Student: The target is 50S ribosomal protein L25 from Buchnera aphidicola: MITLNAIQRYNCGTGYSRRLRKIYHQLPGIIYGVNLIKKPLLISLIHDKVFYLQEKNEFYSEDLLLIVNKNKFFVRVKEIQRHAFKLNILHIDFISIKI

The starting binder is this nanobody: EVQLVESGGGLVQAGGSLRLSCAASGRTLEGFLFGWFRQAPGKERTFVARIGGPYGITYYADSVKGRFTISRDNAKNTVYLQMNSLKPEDTAIYYCAALDLLSPFDEFQYWGQGTQVTVSS

Where do they meet?

Tutor: The site includes the target's helical residues I23, D48, K49, F51 and Y52, its loop residue Y24, and a strand running from T3 to N5. The nanobody mainly uses CDR2 and CDR3, with framework residues F37 and F47 against target I23. Numbering is sequential along each chain. All the complexes are computer models, so structures and binding outcomes alike are predicted, not measured. Each variant builds on the baseline, the best design so far.

Student: Binder S103 makes a backbone hydrogen bond to target K49, and E107 a salt bridge with target R19. What verdict would you give S103Q/E107T?

Tutor: Unfavourable; predicted binding goes down. Q103 keeps the backbone bond, but T107 only grazes target Y24. The lost salt bridge is a plausible cause, though neither substitution is tested alone.

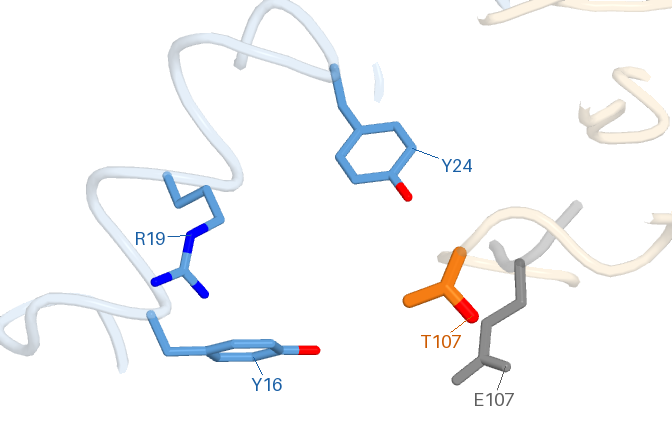
E107T, with the old side chain in gray, the new one in orange and target Y16, R19 and Y24 in blue. These views use one predicted model apiece and draw its polar contacts as dashes; the text counts only contacts that most of the models share.

Student: L101 lies against target D48, K49 and Y52, while D106 hydrogen-bonds to target N5, Y16 and Y24 and pairs with K49. Could L101W/D106L cost the binder some grip?

Tutor: Yes, the predicted grip loosens greatly, and no reliable binding arrangement emerges. Tryptophan may be too bulky, and leucine cannot replace aspartate's side-chain hydrogen bonds.

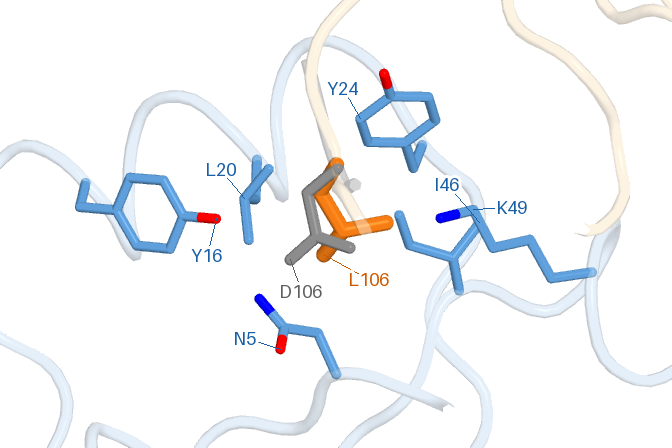
D106L laid onto the earlier design's pose, near target N5, Y16, Y24 and K49.

Student: G31 just brushes target Y52, as Y59 does target K22 and I23. Does the G31V/Y59W variant enhance binding?

Tutor: No, it reduces predicted binding. V31 now rests on target Y52, while W59 only skims target I23. These contacts don't explain the decline.

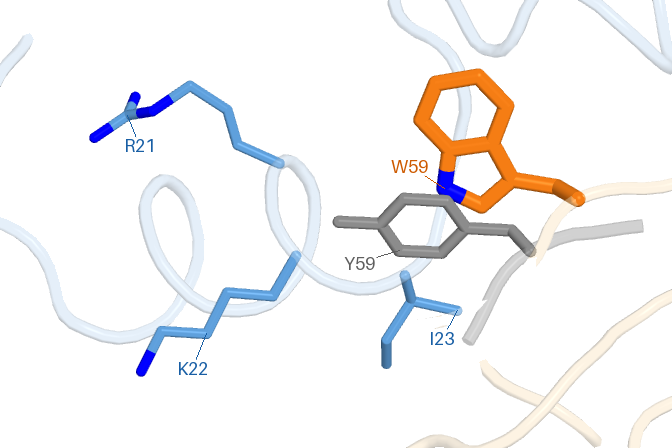
Y59W beside target R21, K22 and I23.

Student: G52, in CDR2, has no stable contact with the target. What is your verdict on G52L?

Tutor: Favourable; predicted binding goes up, and this becomes the baseline. L52 packs against target D48. Binder Y55 leaves target L87 for Y52 and E55, hydrogen-bonding to the latter. Leucine probably fills unused space at the interface.

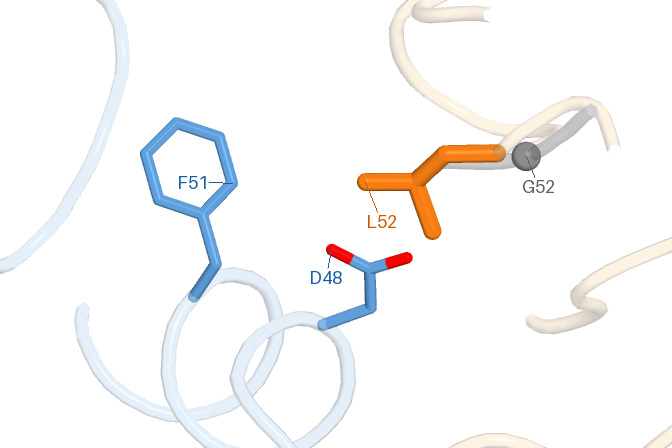
G52L with target D48 and F51.

Student: Y55 now touches target F51, Y52 and E55, and D106 still bonds to target N5, Y16 and Y24. Could Y55F/D106S weaken the grip?

Tutor: Yes, the modelled grip loosens sharply, leaving the binder's placement uncertain. Phenylalanine lacks tyrosine's hydroxyl, and serine is shorter than aspartate and uncharged, so either may disrupt polar contacts.

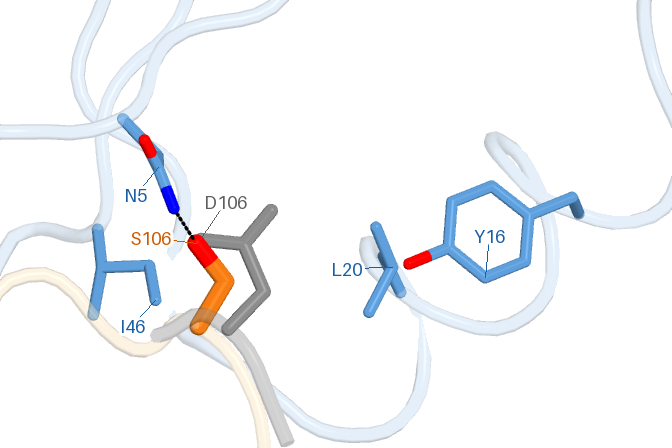
D106S among target N5, Y16, L20 and I46.

Student: I57, in CDR2, sits against target F51 and L87. Does I57R enhance binding?

Tutor: No, it greatly reduces predicted binding. R57 trades that packing for a hydrogen bond to target N88, and the binder's hydrogen bonds to target E55 and Y16 disappear. A charged side chain seems poorly suited to this hydrophobic patch.

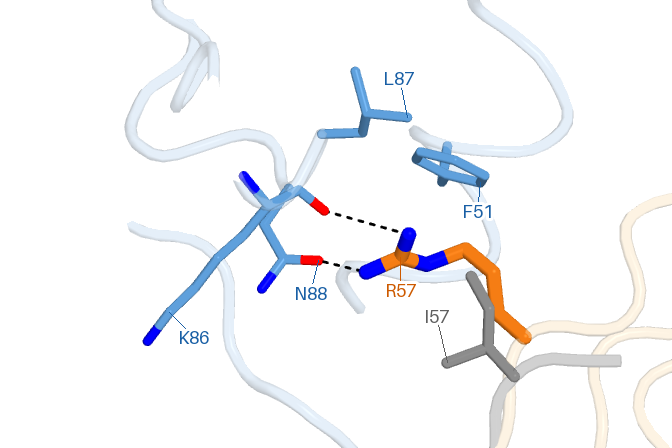
I57R near target F51, K86, L87 and N88.

Student: F108, in CDR3, leans on target Y24. How would you judge F108V?

Tutor: Unfavourable; computed binding goes far down. V108 makes no lasting target contact, and binder F47 loses target I23. Valine is probably too short to replace the meeting of aromatic rings.

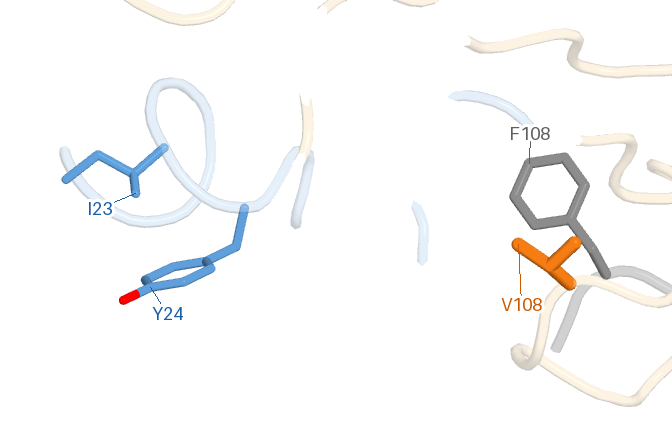
F108V with target I23 and Y24.

Student: In CDR3, P104 touches target T3, and F105 has a backbone hydrogen bond to target K49. Could P104V/F105S cost some grip?

Tutor: No, the predicted grip tightens, and both substitutions join G52L in the baseline. V104 lies along target T3, L4 and N5, and S105 keeps the backbone bond, although Y55 loses its hydrogen bond to target E55. Broader strand contact may explain the gain, but neither substitution can be credited alone.

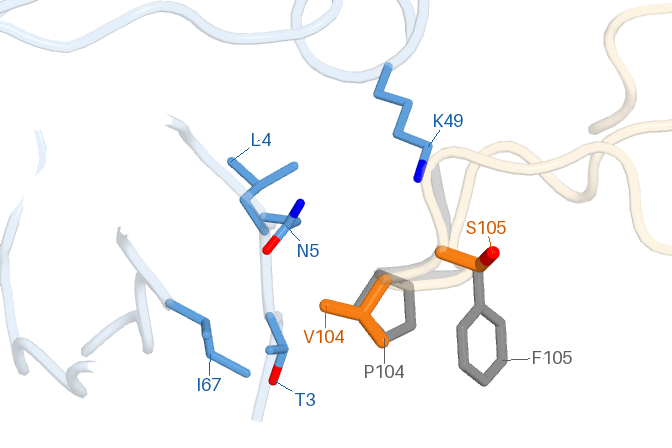
P104V/F105S with target T3, L4, N5, K49 and I67.

Student: D106 hydrogen-bonds to target N5, Y16 and Y24 and also touches I46. Does D106N enhance binding?

Tutor: No, it reduces modelled binding. N106 bonds to the backbone of target N5 and keeps Y24 and I46, but loses Y16. V104 also slips off target L4 and N5. The site apparently prefers a carboxylate, whose oxygens both accept hydrogen bonds, to a similarly sized amide.

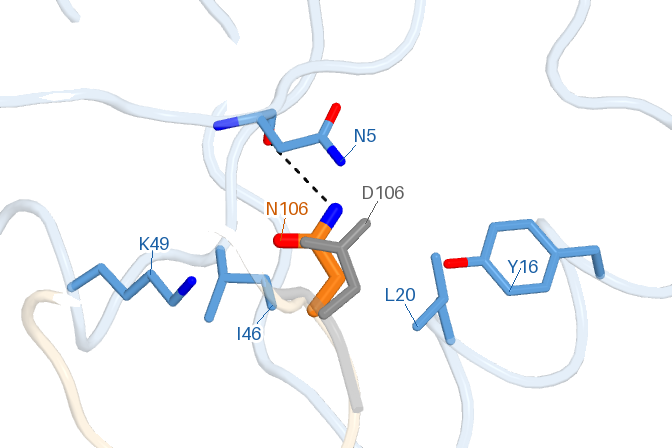
D106N among target N5, Y16, I46 and K49.

Student: G31 grazes target Y52, and L102 packs against it. What verdict would you give G31M/L102F?

Tutor: Unfavourable; predicted binding falls steeply, with no trustworthy pose. Both side chains grow near the same tyrosine, so crowding is possible, but there are no contacts to confirm it.

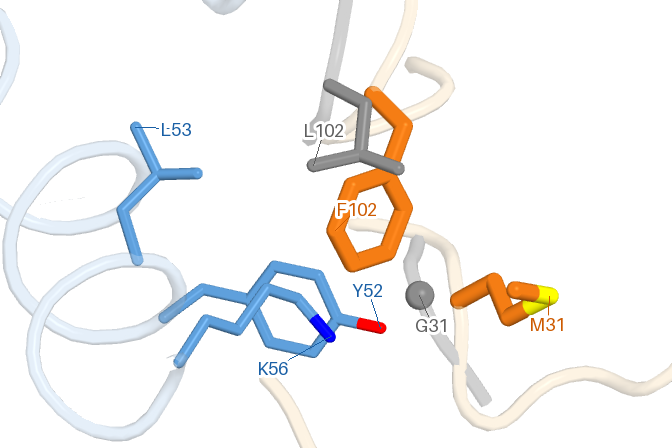
G31M/L102F laid onto the earlier design's pose, near target Y52, L53 and K56.

Student: Y55 rests on target F51, Y52 and E55. Could Y55G loosen the binder's hold?

Tutor: Yes, the predicted grip loosens. G55 has no persistent target contact, and although binder R50 gains packing on target Y24, that seems insufficient to replace the ring's broad surface.

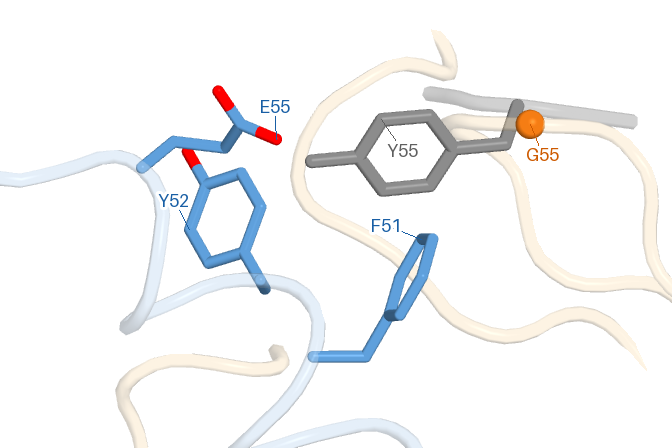
Y55G with target F51, Y52 and E55.

Student: L33, in CDR1, contacts target Y24, and I57 contacts target F51. Does L33P/I57L enhance binding?

Tutor: No, it is predicted to reduce binding severely, and the binder cannot be placed reliably. Proline may distort the backbone, or leucine's different branching may fit poorly; this pair cannot separate those explanations.

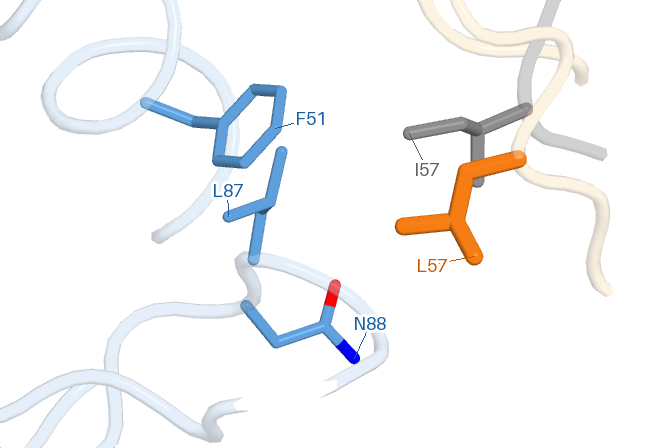
I57L near target F51, L87 and N88.

Student: L102 sits on target Y52. What is the verdict on L102P?

Tutor: Unfavourable; expected binding drops a long way, and the pose is uncertain. Proline shortens the side chain's reach, removes the backbone NH and restricts rotation, so it may upset both the packing and the shape of CDR3.

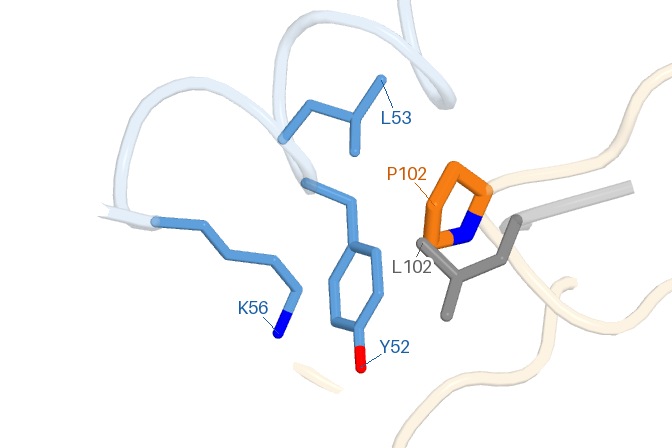
L102P laid onto the earlier design's pose, beside target Y52, L53 and K56.

Student: With L102 on target Y52 and S105 making a backbone bond to target K49, could L102I/S105E cost some grip?

Tutor: Yes, the computed grip loosens. Both contacts survive and D106 regains its salt bridge with target K49, but V104 loses target L4. The loop may shift, though the contacts give no clear explanation.

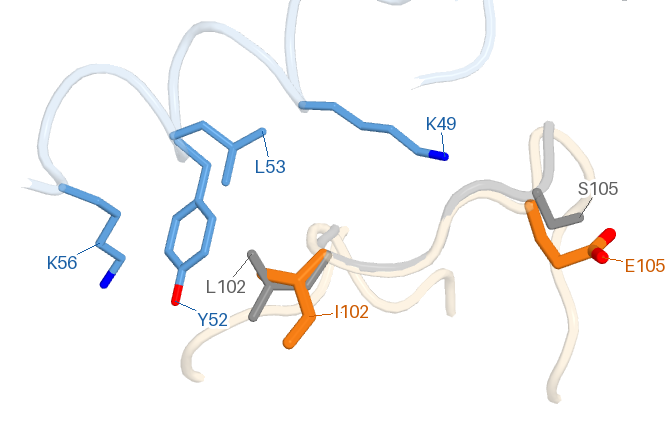
L102I/S105E with target K49, Y52, L53 and K56.

Student: Y55 covers target F51, Y52 and E55, while D106 bonds to target N5, Y16 and Y24. Does the combined Y55G/D106N variant enhance binding?

Tutor: No, it greatly reduces predicted binding, more than either substitution alone. G55 loses the ring's contacts, and N106 holds only target I46 and the backbone of N5. Losses in separate parts of the interface appear to accumulate.

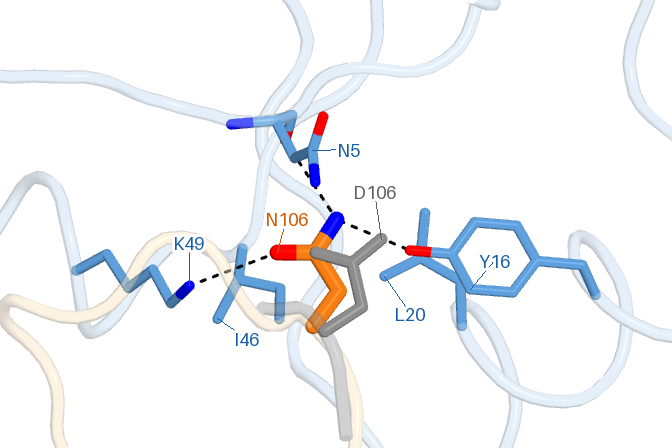
D106N in the combined variant, near target N5, Y16, I46 and K49.

Student: Y55 has those same partners, and Y59 lightly touches target K22 and I23. How would you judge Y55D/Y59T?

Tutor: Unfavourable; modelled binding goes far down. Neither new residue stays in contact with the target, and binder P54 loses target Y52. Removing the ring at 55 probably hurts, as with glycine, and aspartate may be repelled by target E55. Y59T could contribute too.

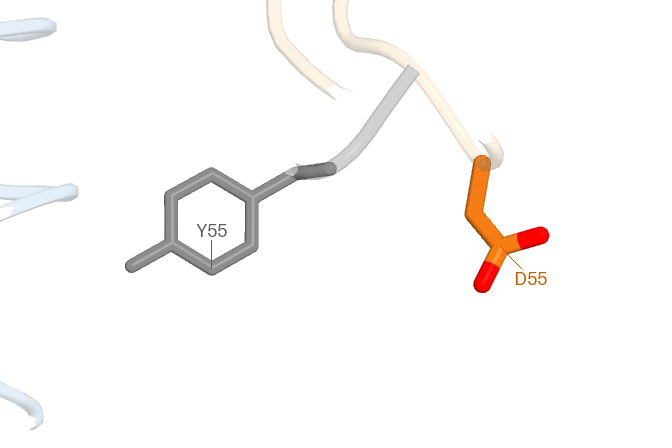
Y55D, with the old binder laid onto the new pose and no target residue close enough to draw.

Student: L101 nestles among target D48, K49 and Y52. Could L101Y cost the binder some grip?

Tutor: Yes, the predicted grip loosens drastically. Y101 keeps target K49 and Y52 but loses D48, and binder Y55 and L102 both come off target Y52. The larger ring seems to displace its neighbours.

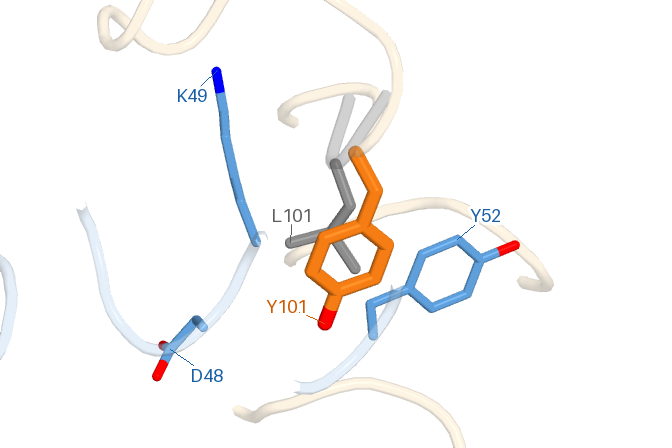
L101Y with target D48, K49 and Y52.

Student: G53, in CDR2, makes no consistent target contact. Does G53A enhance binding?

Tutor: Yes, it enhances predicted binding and joins the baseline. A53 has no consistent contact either. Binder R50 gains packing on target Y24, but it does so with Y55G too, so contacts alone don't explain the result. Alanine may steady the loop by limiting backbone freedom.

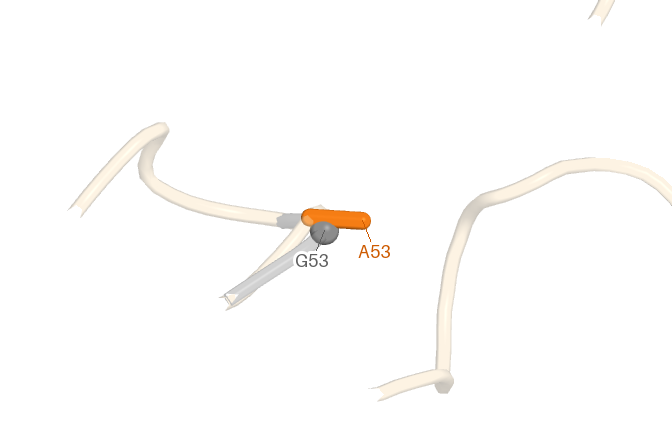
G53A, with no target residue close enough to draw.

Student: L101 still meets target D48, K49 and Y52. What verdict would you give L101W alone?

Tutor: Unfavourable; predicted binding falls sharply, with no dependable pose. Together with L101Y, this suggests a space that fits leucine but not a large aromatic ring.

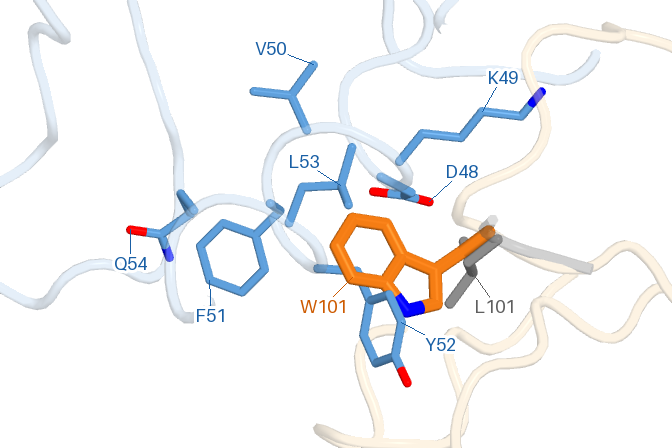
L101W laid onto the earlier design's pose, beside target residues D48 through Q54.

Student: Which design comes out best overall?

Tutor: The one carrying G52L/G53A/P104V/F105S. Its interface is modelled with confidence, and it is predicted to bind far better than the starting nanobody. Its sequence is: EVQLVESGGGLVQAGGSLRLSCAASGRTLEGFLFGWFRQAPGKERTFVARILAPYGITYYADSVKGRFTISRDNAKNTVYLQMNSLKPEDTAIYYCAALDLLSVSDEFQYWGQGTQVTVSS

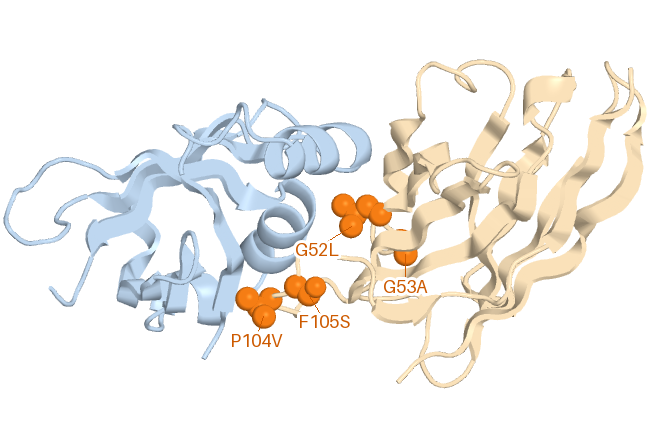
The final complex, with the target in pale blue, the binder in pale orange and side chains that differ from the start as orange spheres.

Student: What does this target want from a binder?

Tutor: The predictions favour closely fitted, mostly hydrophobic packing on the target helix bearing D48, K49, F51 and Y52. On the binder, that means leucines at 52, 101 and 102, tyrosine at 55 and isoleucine at 57. They also favour the ring of F108 against target Y24 and aspartate at 106 for bonding to target N5 and Y16. Alanine at 53 is preferred to glycine, and V104 with S105 is favoured as a pair, the valine lying along the target's strand. Binder R50 pairs with target D48, and F37 and F47 cover target I23, though no variant tests them.

The predictions argue against large rings at binder position 101, proline at 102, arginine at 57, asparagine at 106, and removing the rings at 55 or 108. They also discourage chasing an individual polar contact: the salt bridge from D106 to target K49 returns in several poorer variants and is absent from the best design.